# Nanobody variants against a DUF4258 domain-containing protein

The target was a DUF4258 domain-containing protein from Alcaligenaceae.

Target sequence: MSDATMLRIIRQLAQDSCNVFVTSHAKKRMKQRRITLMQVLSCLRRGAIAERAHQDINGDWKCTMLYRWAGDEVSVAAALHRDNDGEWIAVVTVF

Starting nanobody, numbered sequentially rather than by an antibody scheme: DVQLVESGGGLVQPGGSLRLSCAASGFTFSIYEMGWFRQAPGKEREFIGAIMVMDGHIFYAVSEWGRFTISRDNSKNTLYLQMNSLRPEDTAVYYCAAGRRTGMPSPAKYEYWGQGTLVTVSS

Co-folded model of the target and the binder:
Amino acid sequence: MSDATMLRIIRQLAQDSCNVFVTSHAKKRMKQRRITLMQVLSCLRRGAIAERAHQDINGDWKCTMLYRWAGDEVSVAAALHRDNDGEWIAVVTVF
Amino acid sequence: DVQLVESGGGLVQPGGSLRLSCAASGFTFSIYEMGWFRQAPGKEREFIGAIMVMDGHIFYAVSEWGRFTISRDNSKNTLYLQMNSLRPEDTAVYYCAAGRRTGMPSPAKYEYWGQGTLVTVSS
């Protein structure tokens, strides 16, 4: 899957927050770094790919996205899960 | 036969805590995704979170941010939901569910359901 294709799918899915899920690791990282849910959603909706899309050993497509706005900077490691029943985004970690 | 039995519900004051348990039998934990849902009066069942089958990852819907923690005890085949800082809006029947396939976490993806345990948060 190309970077451009993955970015388009992530942006489309993230318009509806019910397609976005946060791992326990990412939840902990958000608390530690004082990163809000709004910043994470903005990164998925309007950010750019900072680390190229790749498929992990489990077959999930992953990338890192970066968003800069008004002096704020957030990076989100995202995984795209796609199957016959639907598509959704897992926020794996944040920086 | 797969059975899921929730316990630990009850009446609690706002700001309080409860720990729900889901005892599972008739299957091994390692091959089933297990999750928590809730249903408030007049509303659809809402996903809270689940443990992924293959690698033990826990993930949460963004609407349940910050107050709930899922854990498990594999030796007892028991899934837990720790709920902190409870609010009247958390009043609902809480359900444990299990299914073999991962995908969009929705009620339709889960094959087995417990009877539910009522949590009432009231001042």

All structures and binding outcomes here were predicted by computation, and none was measured.

## 1. F59N

F59N, in CDR2, gave a poorer predicted binder than the starting design. The phenylalanine had rested against target F21, T23 and W88, whereas the variant could not be placed reliably. A small polar amide probably suited this largely aromatic patch less well, and F59 stayed.

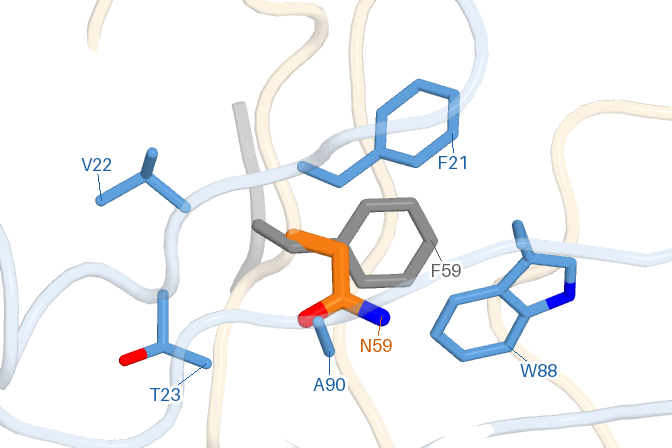
F59N near target F21, T23 and W88, with the old side chain in gray, the new one in orange and target residues in blue. Each close-up shows one of several predicted models, with close polar atoms joined by dashes; some don't hold up in repeat predictions, and the text doesn't count them.

## 2. T102Y

The CDR3 substitution T102Y left predicted binding about the same. Threonine had only grazed target H81 and D83; tyrosine lay against H81 and hydrogen-bonded to target D60. The added contacts brought no evident benefit, and the substitution was not kept.

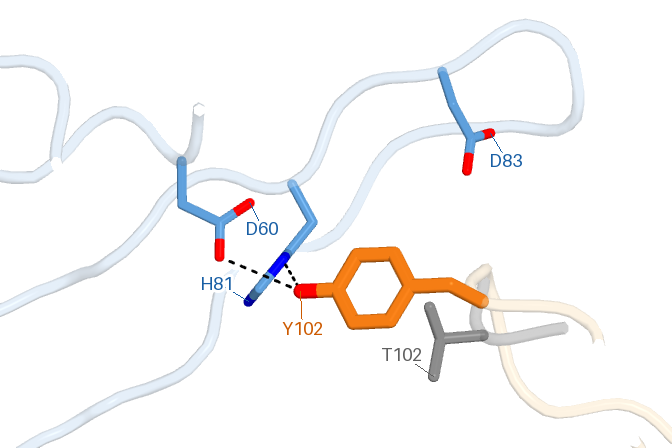
T102Y beside target D60, H81 and D83.

## 3. I58L

I58L, in CDR2, had a neutral predicted effect and was set aside. Isoleucine had contacted target S24 and shared a backbone-to-backbone hydrogen bond with it. Leucine could in principle make the same bond, but its pose was too uncertain to tell.

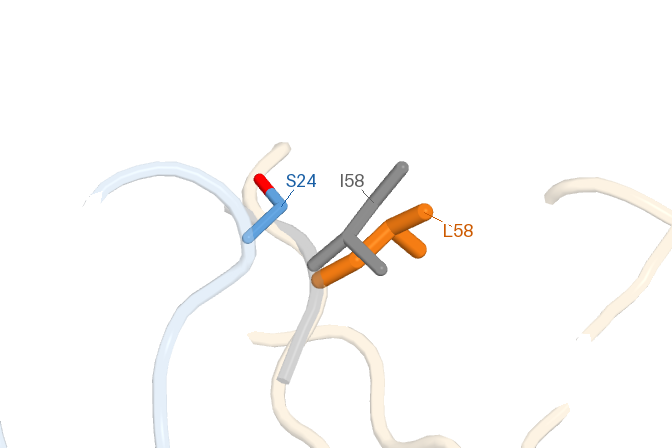
I58L next to target S24.

## 4. M54R

M54R, also in CDR2, produced a predicted gain and became the incumbent. Methionine had no consistent partner, while arginine formed a salt bridge with target D60 and a hydrogen bond to the backbone of target N58. Binder R101 also gained a salt bridge with target D85. A long, positive side chain plausibly suited the acidic surface at D60.

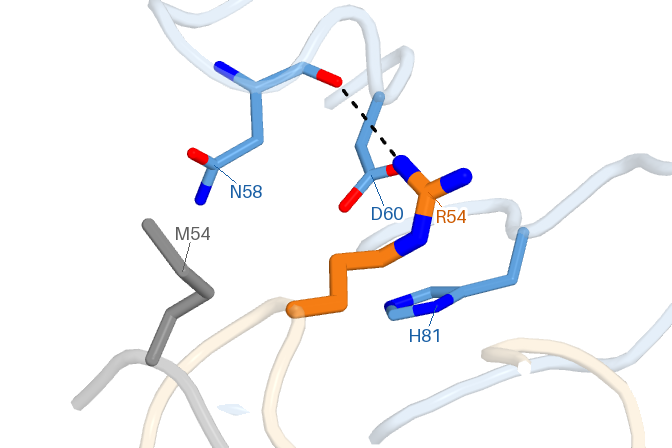
M54R near target N58, D60 and H81, with the old binder laid onto the new pose.

## 5. D55R

The predicted effect of D55R, in CDR2, was negative, so the incumbent stood. Aspartate had hydrogen-bonded to target N58 while sitting close to the like charge of target D60. Reversing the charge might have relieved repulsion, but no dependable pose emerged. Losing the hydrogen bond or crowding binder R54 may have cost more.

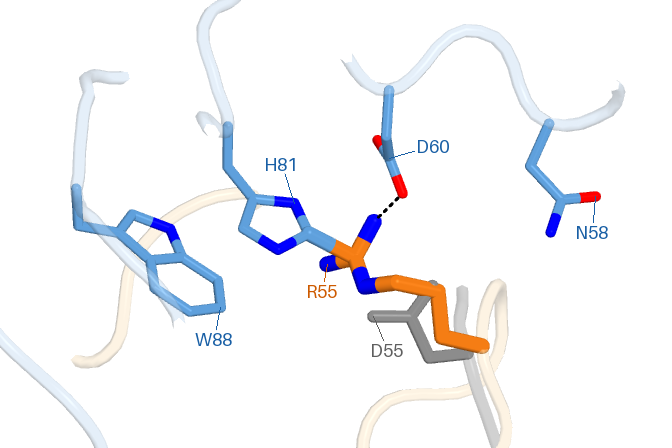
D55R among target N58, D60, H81 and W88.

## 6. D55E and R101P

Pairing D55E in CDR2 with R101P in CDR3 led to a predicted loss, and both were dropped. In the incumbent, D55 bonded to target N58 and R101 paired with target D85; the variant's contacts were uncertain. Glutamate lengthens the acidic side chain, while proline removes a charge and constrains the backbone, so either could have been responsible.

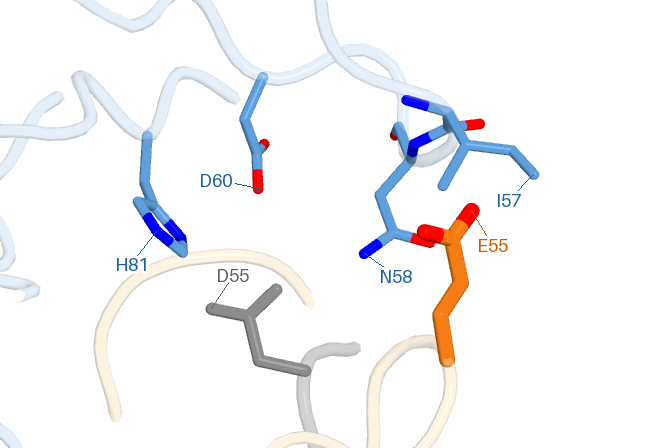
D55E near target I57, N58, D60 and H81, with the variant laid onto the earlier design's pose.

## 7. I58A and P105D

With I58A in CDR2 and P105D in CDR3, the nanobody was a poorer predicted binder, and neither was kept. A58 preserved the backbone bond to target S24. Proline had touched target F21 and W88, but aspartate retained only F21. Burying an acid beside aromatic rings may have been costly, though its effect was not isolated.

Elsewhere, target K27 gained a salt bridge with binder E64 and lost its contact with binder W65, while binder T102 came against target W88.

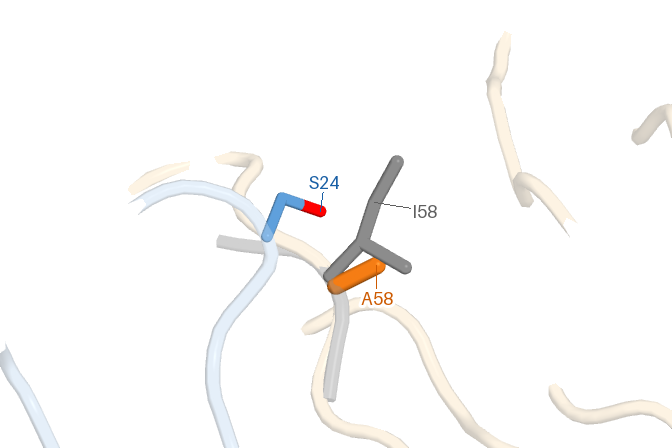
I58A next to target S24.

## 8. M52F and R54K

Together, the CDR2 substitutions M52F and R54K made no appreciable predicted difference, and the incumbent remained. Methionine had packed against target W88, which phenylalanine only brushed. Lysine kept the salt bridge with target D60 without the bond to target N58, and binder R101 lost its bridge to target D85. This suggested that positive charge was the useful feature at position 54.

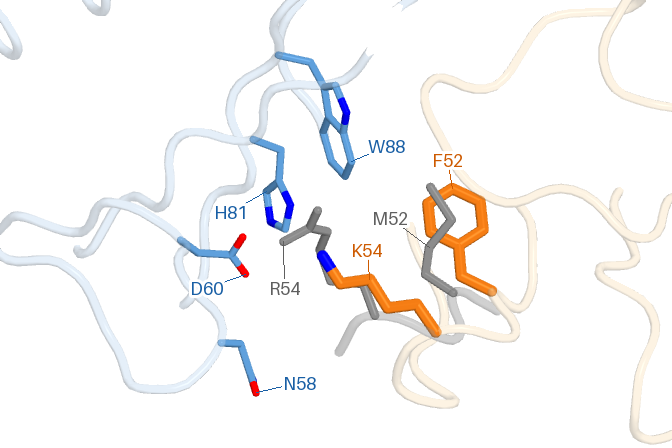
R54K and M52F with target N58, D60, H81 and W88.

## 9. R54V

A predicted loss followed R54V in CDR2, so arginine stayed. The variant had no trustworthy pose, but a short, uncharged valine side chain could reproduce neither the salt bridge to target D60 nor the hydrogen bond to target N58. The result fitted a preference for a long, positive residue here.

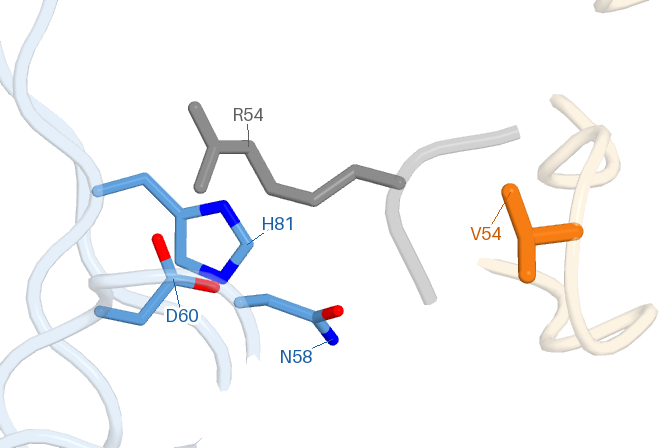
R54V near target N58, D60 and H81, with the variant laid onto the earlier design's pose.

## 10. I58L and G103N

Combining I58L in CDR2 with G103N in CDR3 had a negative predicted effect, and the pair was discarded. I58 had made its backbone bond to target S24, and G103 had skimmed target D83 and W88; the new arrangement was unresolved. Because I58L alone had been neutral in the starting design, suspicion fell on G103N, perhaps because the loop needed glycine's small size or flexibility.

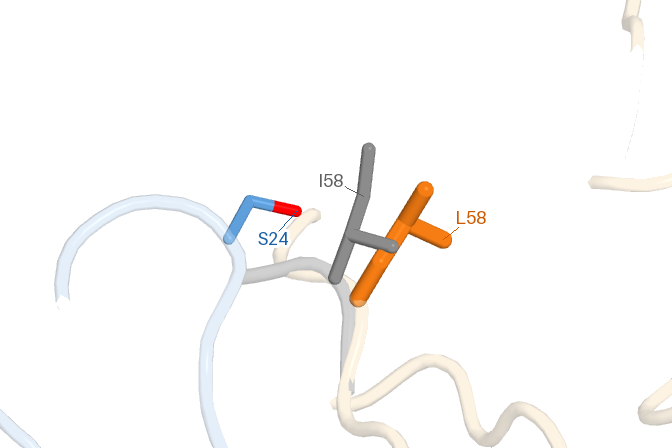
I58L beside target S24.

## 11. P105F

P105F, in CDR3, was neither a predicted gain nor a loss, and proline was retained. Both residues lay against target F21 and W88, so the larger ring apparently added little. Elsewhere, binder R54 gained packing against target N58, and binder R101 lost its salt bridge with target D85.

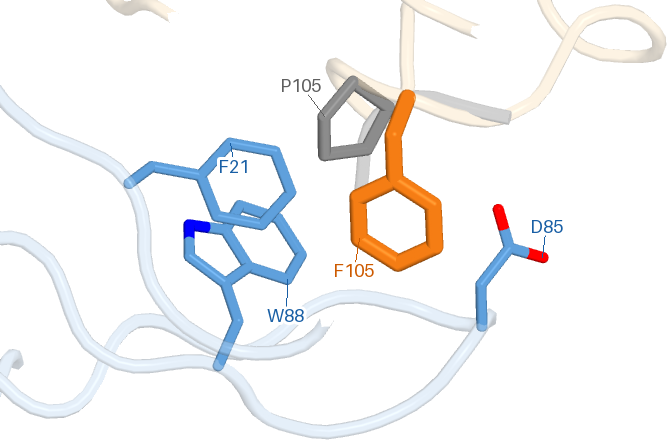
P105F with target F21, D85 and W88.

## 12. K109Y

K109Y, in CDR3, made a better predicted binder and was carried forward alongside M54R. Lysine had formed a salt bridge with target D85. Tyrosine instead lay against D85 and hydrogen-bonded to both it and target D83, while binder A61 regained contact with target F21. This acidic patch seemed to favor a hydrogen-bonding ring over a flexible countercharge.

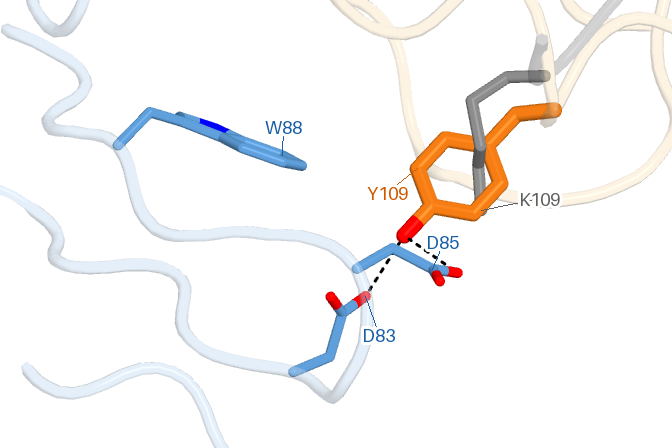
K109Y beside target D83, D85 and W88.

## 13. M104F

Predicted binding was essentially unchanged by M104F in CDR3, which was not adopted. Phenylalanine met target F21 and W88 just as methionine had, suggesting that one hydrophobic side chain could stand in for the other. Binder Y109 lost its hydrogen bond to target D83 without an evident net penalty.

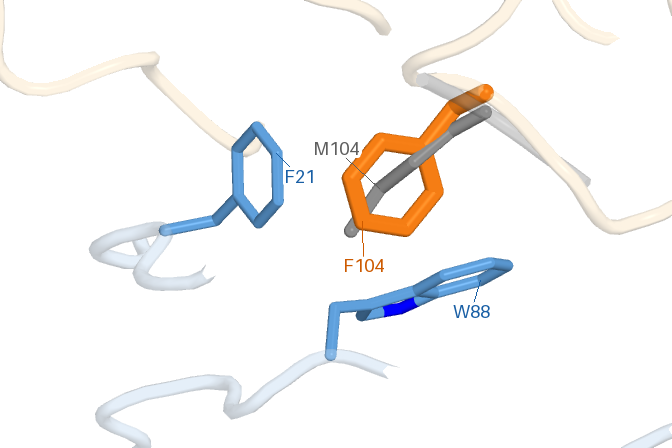
M104F beside target F21 and W88.

## 14. H57I

The predicted effect of H57I, in CDR2, was positive, and this variant became the incumbent. Histidine had made no lasting contact, whereas isoleucine settled against target T23. Its branched hydrocarbon side chain probably suited the threonine's methyl group and extended the packed surface.

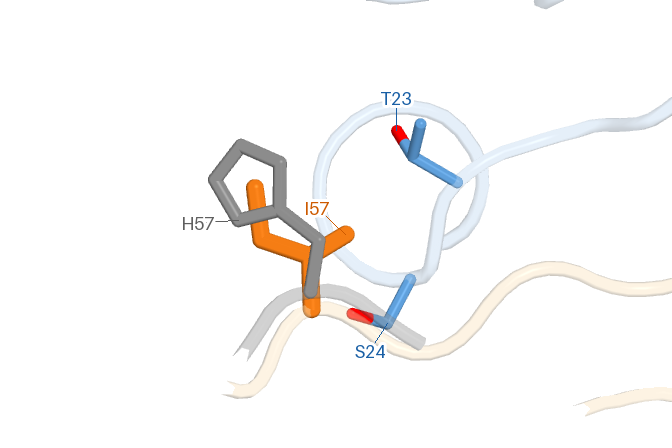
H57I near target T23 and S24.

## 15. F59L and M104H

F59L in CDR2 and M104H in CDR3 jointly brought a predicted gain, and both entered the incumbent. F59 had by then been resting on target T23 and A90; leucine engaged target F21, T23 and W88. At position 104, methionine's contacts with target F21 and W88 gave way to histidine packing against, and hydrogen-bonding with, target D83 and W88. A closer hydrophobic fit and new polar bonds were both plausible causes, and neither substitution was tested alone.

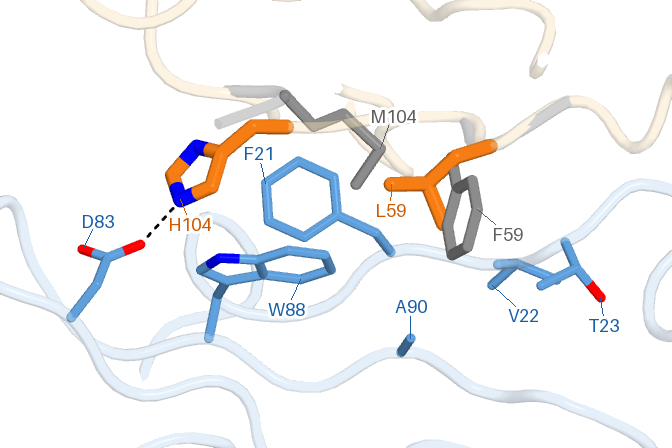
F59L and M104H among target F21, T23, D83, W88 and A90.

## 16. S106H

S106H, in CDR3, yielded a comparable predicted binder and was not retained. Serine had scarcely reached target D85, while histidine packed against it. As with T102Y, additional contact did not translate into a predicted advantage.

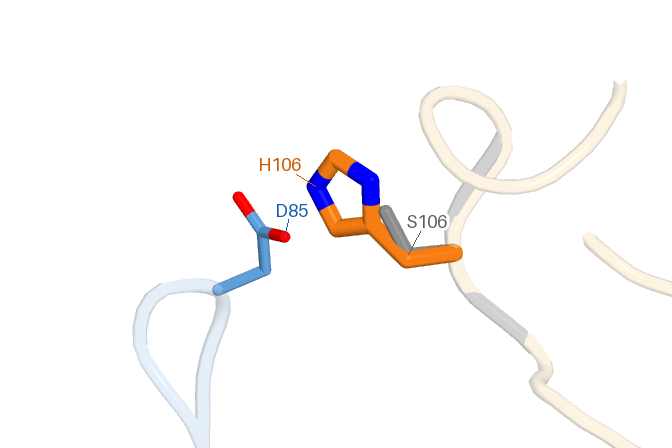
S106H next to target D85.

## 17. L59T

L59T, in CDR2, caused a large predicted loss, so leucine stayed. It had spanned target F21, T23 and W88, whereas threonine reached only F21. Taken with F59N, this suggested that short polar side chains could not adequately cover this hydrophobic patch.

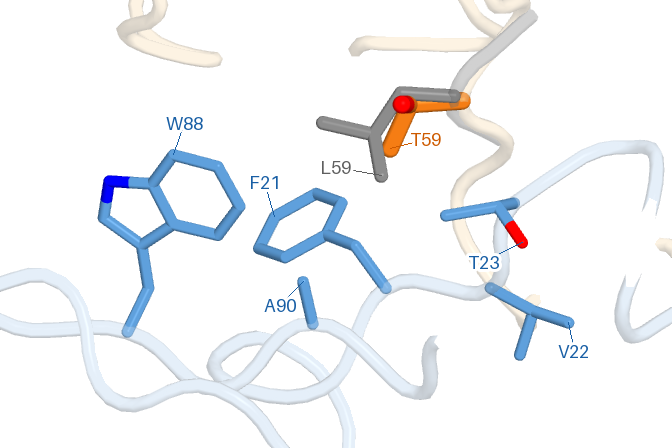
L59T among target F21, V22, T23, W88 and A90.

## The resulting design and what the predictions favored

The best design was variant 15, carrying M54R, H57I, F59L, M104H and K109Y. It was a far better predicted binder than the start, and its interface was modelled with confidence.

Final sequence: DVQLVESGGGLVQPGGSLRLSCAASGFTFSIYEMGWFRQAPGKEREFIGAIMVRDGIILYAVSEWGRFTISRDNSKNTLYLQMNSLRPEDTAVYYCAAGRRTGHPSPAYYEYWGQGTLVTVSS

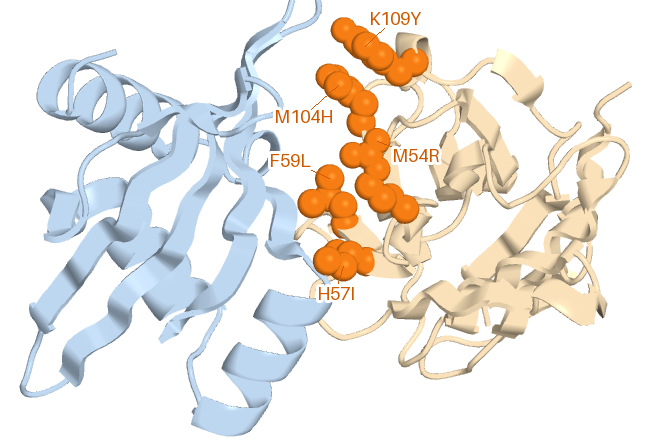
The whole final complex, with the target in pale blue, the binder in pale orange and side chains that differ from the start as orange spheres.

Much of the modelled interface came from framework residues that were never varied. Binder F47 and A61 lay against target F21, V62 against target S17 and L37, and W65 against target V22, K27, M30 and L37. The backbones of binder Y60 and F68, and of I58 in CDR2, hydrogen-bonded to target V22, K27 and S24, respectively.

In the loops, the predictions favored hydrophobic cover for target F21, T23 and W88: isoleucine at binder position 57, a sizeable nonpolar residue such as leucine at 59, and proline or phenylalanine at 105. Near target D83 and D85 they favored rings able to hydrogen-bond, namely binder Y109 and H104, the latter supported only in combination with L59. They also favored a long, positive side chain at binder position 54, although its salt bridge to target D60 was not among the final design's contacts.

The predictions argued against short polar residues at binder position 59, valine at 54 and arginine at 55. The pairs D55E with R101P, I58A with P105D, and I58L with G103N were also disfavored, without a proven culprit in any. Simply adding a larger ring at 102, 104, 105 or 106 offered no predicted gain.